# Residue replacements in a minibinder against a LexA family protein

A surface that mixes nonpolar side chains with charged and polar groups poses a twofold problem: a binder must shield the former from water while compensating the latter for the water it displaces. Here the surface belonged to a LexA family protein from Sphingomonadales, possibly a single domain of it, and the binder was a 63-residue miniprotein. All structures and effects on binding came from a predictive model's assessment of the interface, and none was measured.

Target sequence: MATILPIVGNLSSAVVCPTGYLPRYSPLAQRCSMSNRIRQLRDHQGLSRKALAEMAGTTANQLVKLENGDRRLSDHWAERLAGPLGVQPYELMLPEGVPQALRMVPMLGSVACGNWKEAVQVANRHVPTIFGGRNAFALEPDGDSMDKLLPQGGYIVVDPDQLALESGKAFVVMNGDGEATAKVYRADPPRLEPASNNPAHVAMLIGETPFTVIGRIVGVMSAV

Starting binder: QFVEYEQDDKKIKSLEDVGKSMDELKKKYAKEAEELKKEGYEVFAFFKPIDDNRVRLYLVAVK

Predicted complex (target, then binder):
Amino acid sequence: MATILPIVGNLSSAVVCPTGYLPRYSPLAQRCSMSNRIRQLRDHQGLSRKALAEMAGTTANQLVKLENGDRRLSDHWAERLAGPLGVQPYELMLPEGVPQALRMVPMLGSVACGNWKEAVQVANRHVPTIFGGRNAFALEPDGDSMDKLLPQGGYIVVDPDQLALESGKAFVVMNGDGEATAKVYRADPPRLEPASNNPAHVAMLIGETPFTVIGRIVGVMSAV
Amino acid sequence: QFVEYEQDDKKIKSLEDVGKSMDELKKKYAKEAEELKKEGYEVFAFFKPIDDNRVRLYLVAVK
Repeated sequence: MATILPIVGNLSSAVVCPTGYLPRYSPLAQRCSMSNRIRQLRDHQGLSRKALAEMAGTTANQLVKLENGDRRLSDHWAERLAGPLGVQPYELMLPEGVPQALRMVPMLGSVACGNWKEAVQVANRHVPTIFGGRNAFALEPDGDSMDKLLPQGGYIVVDPDQLALESGKAFVVMNGDGEATAKVYRADPPRLEPASNNPAHVAMLIGETPFTVIGRIVGVMSAV
Repeated sequence: QFVEYEQDDKKIKSLEDVGKSMDELKKKYAKEAEELKKEGYEVFAFFKPIDDNRVRLYLVAVK
């Protein structure tokens, strides 16, 4: 199993590099990884999920579950996917939390993100992220619905391809009001807790009120 | 584009600690961030949850 690499010099000793993230032996560099790298590596190779599934002897639905975390990336799965992705199995299992390459994503409002596929086509502002898949977008909250995450402003990065609820993780959900809010899923009892200090935002017990999961919150960002 | 970053793992008790931790990171590197801004960079702070009790913080400069 790969060990989480140590960070990473401080910014005062930093050297600017001309490309994204460097290997760990640079004063600036941090080794990049996620909980698994299937989506990143598949996108790099220009492969659809269907194409990768055929090469690995599985289904596109199974790959969605692996990429989204709905199914754990076991040693068996890593071995089946490594060849088609041009890597060794351990490279798929690198620790989560190492930054991806920097990229720009569209910024959406809390209403527009309920229809994010259409909203990204007309977005007029883009912001940087080091997290999320190719469909990730940024959400600038409207009002105080997410002020526990953004007490002094900023934006969240939402990955709409990660829809599986996992205890302790934060998600953007859309309720009957037509406005997206941030919630933290808790399993016992199954519920969505608000990410807001405003008591008007209440917990939602699973199964009592209809809602739509828009995506997982994979990062929070603010300008310095 | 150029990217520089610093990373630190913080233990948190609640989501409210994320904002405070990001503010502490910004203050710790404020002088360096200001120098990079004079060179044309934008500077950002990011966080990513690691597990239920820890977040990872990043400071990133982009030109």

Each round applied one or two replacements to the incumbent, the best binder up to that point, and compared the variant with it.

## 1. A45F

A45F made the design more likely to bind, by the model, and the variant became the incumbent. The starting binder had no reliable placement on the target. Phe45, in the binder's second strand, now formed a backbone-to-backbone hydrogen bond with target Ser222 and lay against target Val224. Alanine has the same backbone groups, so the ring probably helped by adding nonpolar contact that steadied the strand pairing.

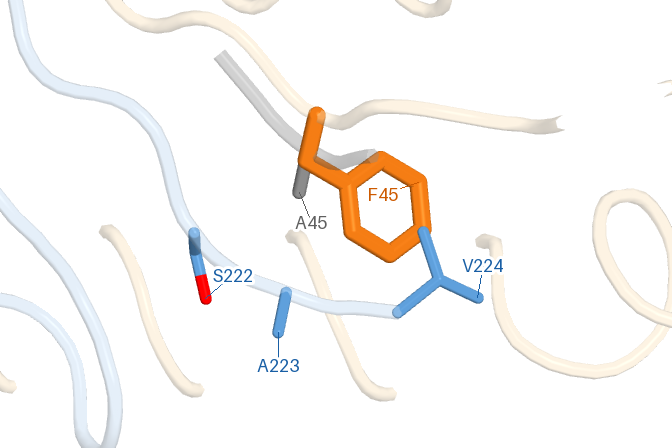
A45F beside target Ser222, Ala223 and Val224, with the old side chain gray, the new one orange and target residues blue. These views use one predicted model apiece and draw its polar contacts as dashes; the text goes by what most predictions agree on, which may be fewer bonds.

## 2. D23Y + K26S

D23Y + K26S ranked far lower and was discarded. The model could no longer place the binder with confidence. In the incumbent's helix, Asp23 only grazed target Pro151, whereas Lys26 rested on target Ser222 and hydrogen-bonded to it. Serine may have been too short to keep that link, although the bulky new tyrosine could also have interfered.

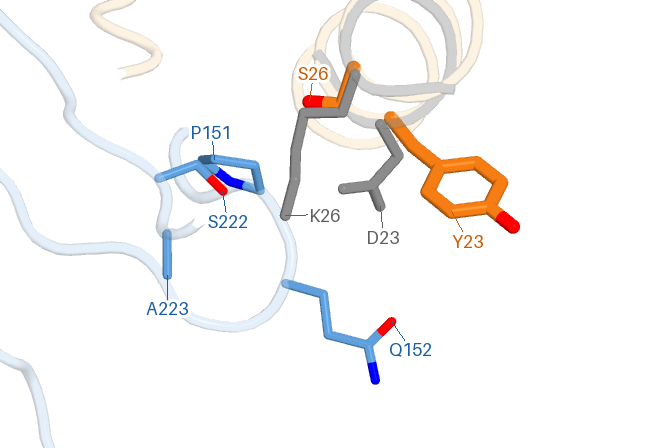
K26S and D23Y laid onto the earlier pose, near target Pro151, Gln152, Ser222 and Ala223.

## 3. F46Y + P49M

F46Y + P49M brought a predicted loss, leaving the incumbent in place. Binder Phe46, in the second strand, had contacted target Leu102, Pro128, Thr129, Ile130, Phe131 and Met221. Tyrosine hydrogen-bonded to the target's Pro128 backbone and Tyr155, but stopped packing against Leu102 and Pro128. Binder Met49, unlike the uninvolved proline before it, made a backbone hydrogen bond with target Val218. As the pose moved, binder Lys26 also lost its packing on target Ser222. The new bonds may not have repaid the cost of placing a hydroxyl in a largely nonpolar patch, but the two replacements were not separated.

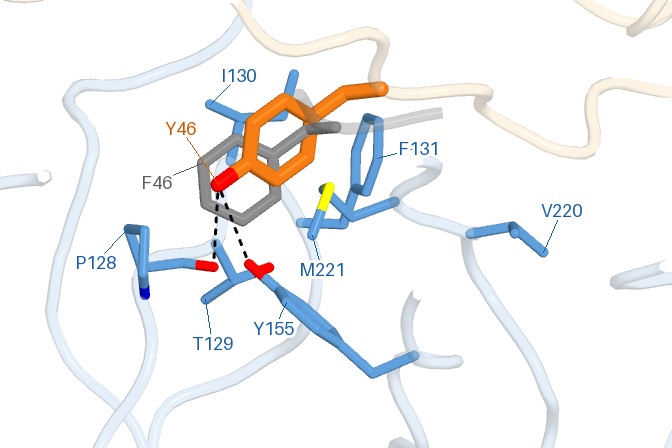
F46Y among target Pro128, Thr129, Ile130, Phe131, Tyr155 and Met221.

## 4. E6V + K38D

E6V + K38D was predicted to be advantageous, and both replacements were carried forward. Neither position, in the binder's first strand and helix respectively, touched the target consistently before or after. In the adjusted pose, binder Lys26 gained a hydrogen bond to target Gln152, while binder Met22 and Val43 lost packing on target Pro151 and Val224. Valine suits β-strands and may have steadied the fold, but the contacts did not explain the gain.

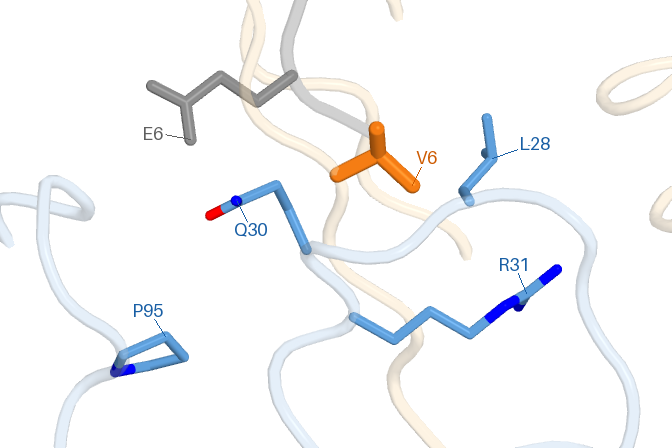
E6V with target Leu28, Gln30, Arg31 and Pro95.

## 5. L15F

L15F was predicted to be tolerated, with no clear gain, and was not retained. Leu15 in the binder's helix had lain against target Val184 and Ala195. Phenylalanine kept Val184 and exchanged Ala195 for Lys148 and Leu149, while binder Ile50 gained a backbone hydrogen bond to target Lys169. This area seemed to accept either nonpolar side chain.

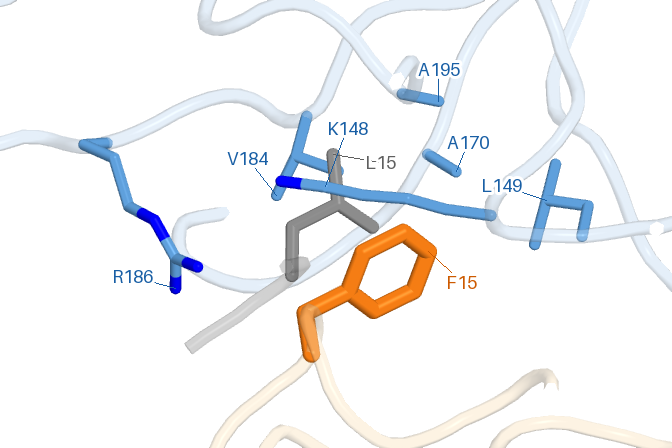
L15F near target Lys148, Leu149, Val184 and Ala195.

## 6. Q1D + E16S

With Q1D + E16S the design was less likely to bind, by the model, so the incumbent stood. The binder's N-terminal residue went from no stable contact to brushing target Ile7. In the helix, Glu16 had been marginally in touch with target Lys148, and serine packed against it. Removing a negative charge beside that lysine may have cost an attraction, but either replacement could have been responsible.

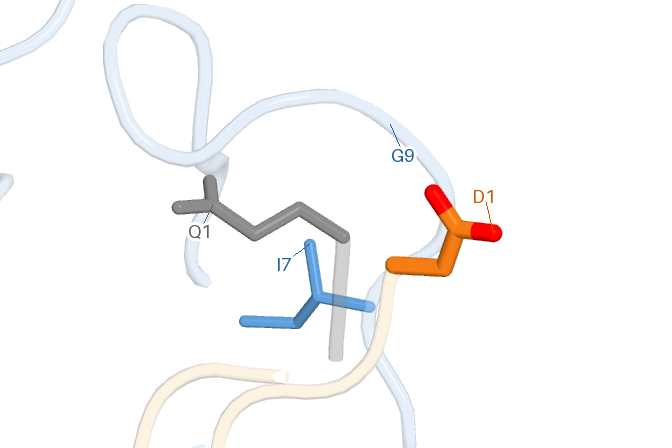
Q1D near target Ile7 and Gly9, with the old binder laid onto the new pose.

## 7. Y5L + L36M

Y5L + L36M ranked lower and was dropped. Tyr5, in the binder's first strand, had rested on target Pro95 and Val98. In the altered pose leucine only skimmed target Cys17 and Pro18, and Met36 in the binder's helix added just a faint contact with target Ile7 where there had been none. Trading established packing for glancing contacts plausibly contributed to the loss.

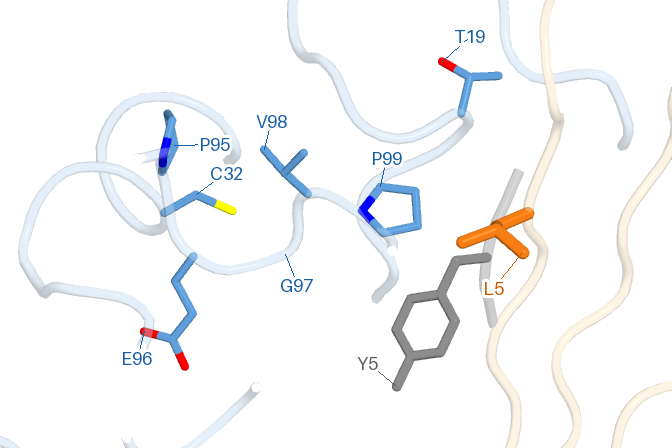
Y5L near target Pro95, Gly97, Val98 and Pro99.

## 8. V43W + V60Y

V43W + V60Y was predicted to be severely damaging and was rejected. No dependable pose remained. Binder Val43, in the second strand, had been at the fringe of target Val224, and Val60, in the third, had sat against target Ile130. Two large aromatic groups may have crowded the interface or disturbed the binder's own sheet.

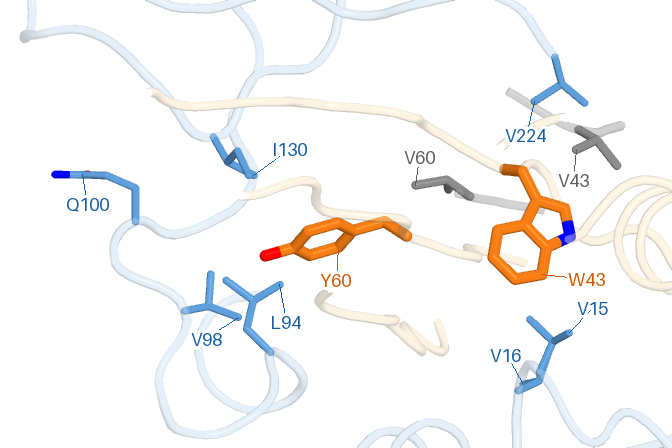
V60Y and V43W with target Val98, Gln100, Ile130 and Val224.

## 9. Y5W + F46M

A large predicted loss followed Y5W + F46M, and neither replacement was kept. Binder Trp5 gave up the tyrosine's packing on target Pro95 and Val98 for slight contacts elsewhere. Met46 preserved most of the phenylalanine's partners but lost target Leu102. Binder Lys26 also lost its hydrogen bonds to target Gln152 and Ala223, and binder Phe47 its packing on target Ser222. A flexible methionine may have anchored the strand less firmly than a flat ring, though the tryptophan could equally have displaced the binder.

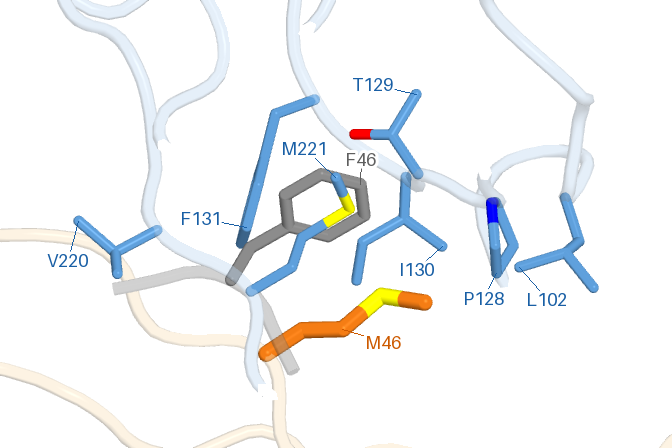
F46M among target Leu102, Pro128, Thr129, Ile130, Phe131 and Met221.

## 10. V3K + E4D

The V3K + E4D variant ranked below the incumbent and was set aside. In the binder's first strand, Val3 had lightly touched target Tyr21 and Leu22, and Glu4 had packed against Leu22. Neither new residue held a contact. The Lys26 bond to target Gln152 and the Phe47 packing on target Val220 also disappeared. Lysine and aspartate favor strands less than valine does, so a less stable strand was one possible cause.

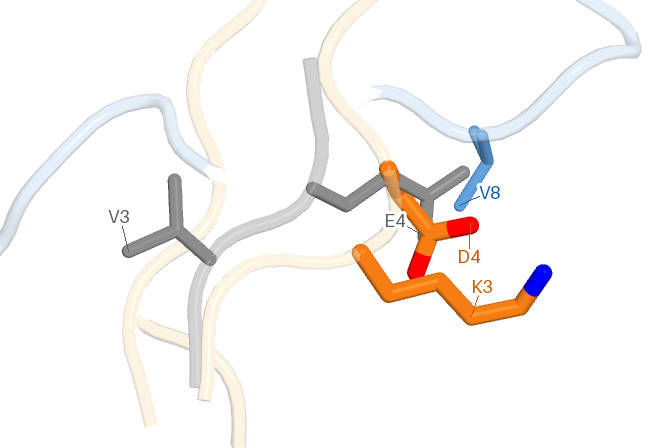
E4D and V3K near target Val8, with the old binder laid onto the new pose.

## 11. D9G + P49H

D9G + P49H produced a predicted gain and became the new incumbent. Position 9, in the binder's first strand, stayed clear of the target. In the second strand, where Pro49 had made no lasting contact, histidine packed against target Leu149 and Val220 and hydrogen-bonded to the Leu149 backbone. Binder Met22 moved from target Val220 to Pro151. A ring able both to cover nonpolar surface and to donate a hydrogen bond offered a plausible explanation, although a contribution from the glycine could not be excluded.

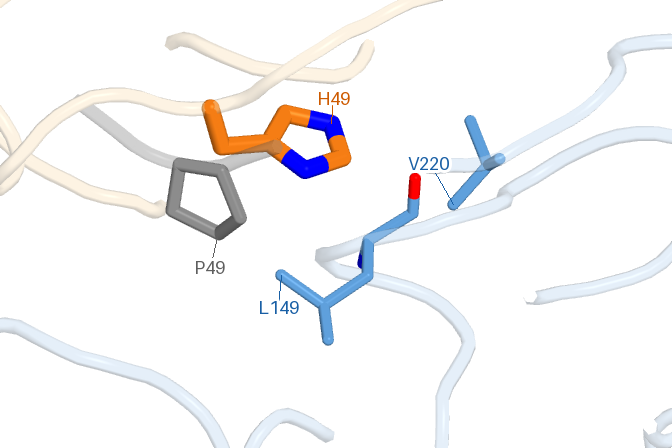
P49H beside target Leu149 and Val220.

## 12. S14R + D23E

S14R + D23E left the ranking essentially unchanged and was not adopted. In a binder loop, Arg14 reached target Pro99 and hydrogen-bonded to the backbone of target Gln100, contacts that serine had lacked. Binder Glu23 lost the aspartate's slight touch on target Gln152. Restraining a long, flexible arginine may have cost about as much as its contacts returned.

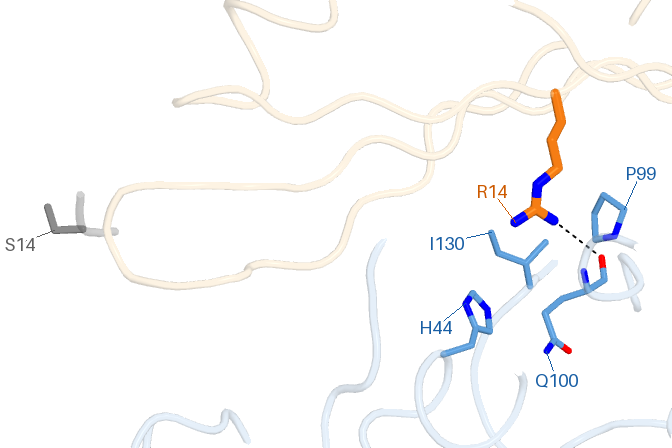
S14R near target Pro99, Gln100 and Ile130, with the old binder laid onto the new pose.

## 13. F45W + R56L

F45W + R56L was predicted to be damaging, and the incumbent remained. Binder Trp45 kept both the backbone bond to target Ser222 and the packing on target Val224, so the larger ring found no new partner. Position 56, in the binder's third strand, was out of contact with either side chain. The pose moved and binder Leu15 gained packing on target Ala195, but these contacts did not account for the loss.

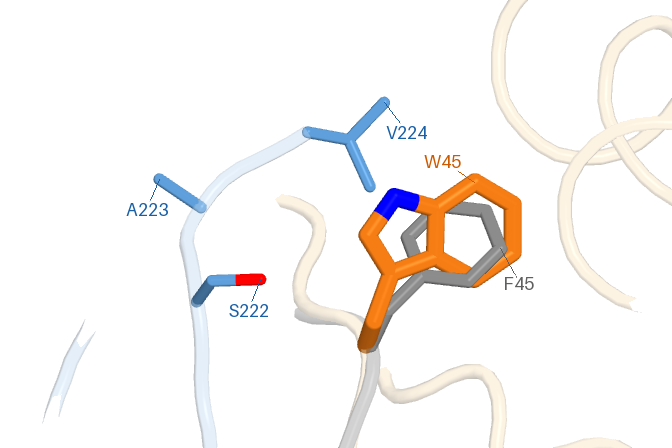
F45W beside target Ser222, Ala223 and Val224, with the old binder laid onto the new pose.

## 14. D23E

D23E alone ranked level with the incumbent and was not carried forward. Both acidic side chains merely brushed target Gln152, suggesting that this helix position was indifferent to the extra methylene. Binder Lys26 lost its hydrogen bond to Gln152 without evident penalty, so that particular bond appeared dispensable.

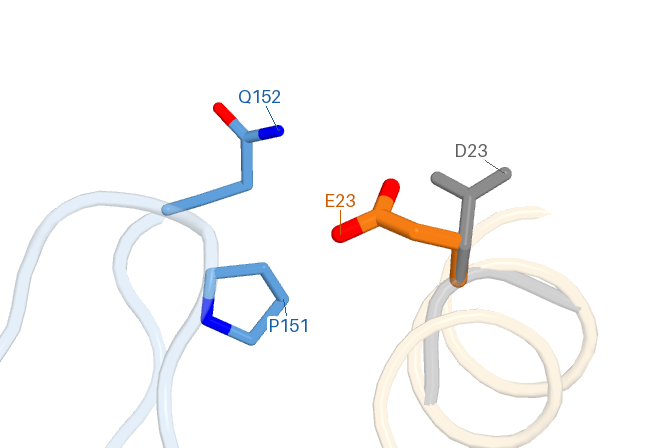
D23E near target Pro151 and Gln152, with the old binder laid onto the new pose.

## 15. Q1D

By the model, Q1D alone made binding less likely, and it was discarded. In this incumbent, binder Gln1 lay against target Arg24. Aspartate made no persistent contact, despite carrying the opposite charge to arginine. The result suggested that Q1D had also contributed to the loss in round 6.

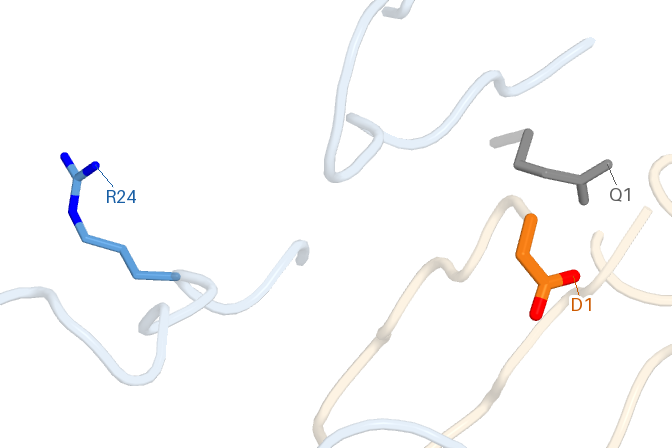
Q1D near target Arg24.

## 16. Q1M

Q1M gave neither a predicted gain nor a loss, so glutamine stayed. Methionine also lost the contact with target Arg24. Elsewhere, binder Gln7 gained packing on target Ala101, and binder Val60 left target Ile130. The missing arginine contact was therefore unlikely to explain the aspartate result by itself; aspartate's charge or shorter length may have mattered more.

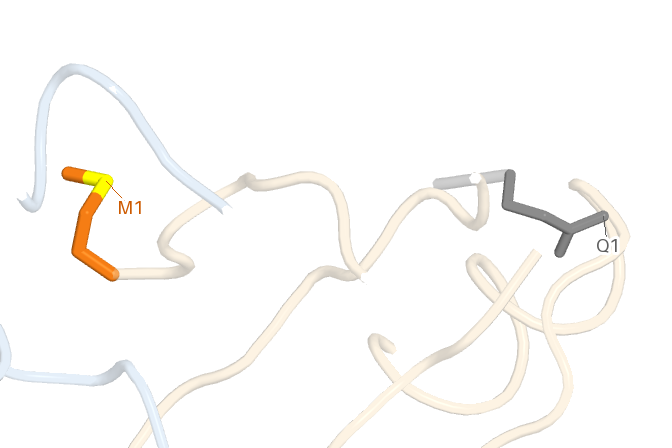
Q1M with the old binder laid onto the new pose and no target residue close enough to be drawn.

## 17. K26G + F46Y

K26G + F46Y ranked much lower and was rejected. Glycine removed binder Lys26's hydrogen bonds to target Gln152, Ser222 and the Ala223 backbone, and may also have weakened the helix. Binder Tyr46 again bonded to the target's Pro128 backbone and lost Leu102. Binder Phe44 and Val60 came away from target Met221 and Ile130, respectively, while new contacts formed around target Gly97 and Val98. Both replaced positions had featured in earlier losses, but neither was ever changed alone.

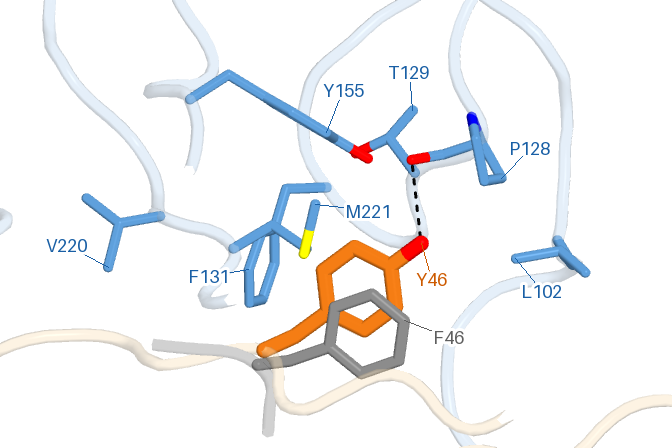
F46Y among target Leu102, Pro128, Thr129, Phe131, Tyr155 and Met221.

## The best design

The variant from round 11 was the best overall, carrying A45F, E6V, K38D, D9G and P49H. It ranked far above the starting binder and had a confidently predicted interface.

Final binder: QFVEYVQDGKKIKSLEDVGKSMDELKKKYAKEAEELKDEGYEVFFFFKHIDDNRVRLYLVAVK

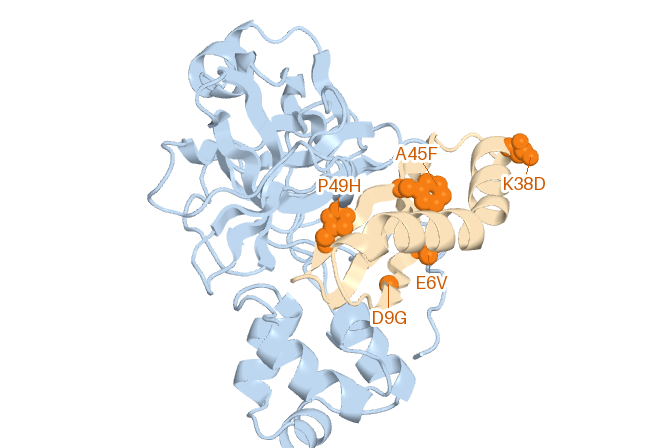
The whole final complex, with the target pale blue, the binder pale orange and side chains that differ from the start as orange spheres.

## What the predictions favored at this site

The predictions favored a binder strand paired with the target's C-terminal strand, through backbone hydrogen bonds from binder Phe45 to target Ser222 and from binder Phe47 to target Val220. Aromatic side chains lined this strand. Phe44 covered target Pro128 and Met221, Phe45 met target Val224, and Phe46 occupied the patch formed by target Leu102, Pro128 to Phe131 and Met221. Binder Tyr58, Val60 and Val62 extended the nonpolar cover over that patch.

Around this core, the favored design placed polar groups beside matching partners. Binder His49 combined packing with a bond to the target's Leu149 backbone, and the long Lys26 reached target Gln152, Ser222 and Ala223. Binder Glu16 and Asp52 formed salt bridges with target Lys148 and Arg186, respectively.

The predictions argued against aspartate at binder position 1. With less certainty, because the replacements came in pairs, they also disfavored shortening Lys26, exchanging Phe46 for tyrosine or methionine, replacing Tyr5, and enlarging positions 43, 45 and 60 beyond valine, phenylalanine and valine. Additional hydrogen bonds were no guarantee of a predicted gain, particularly when packing at the core was lost.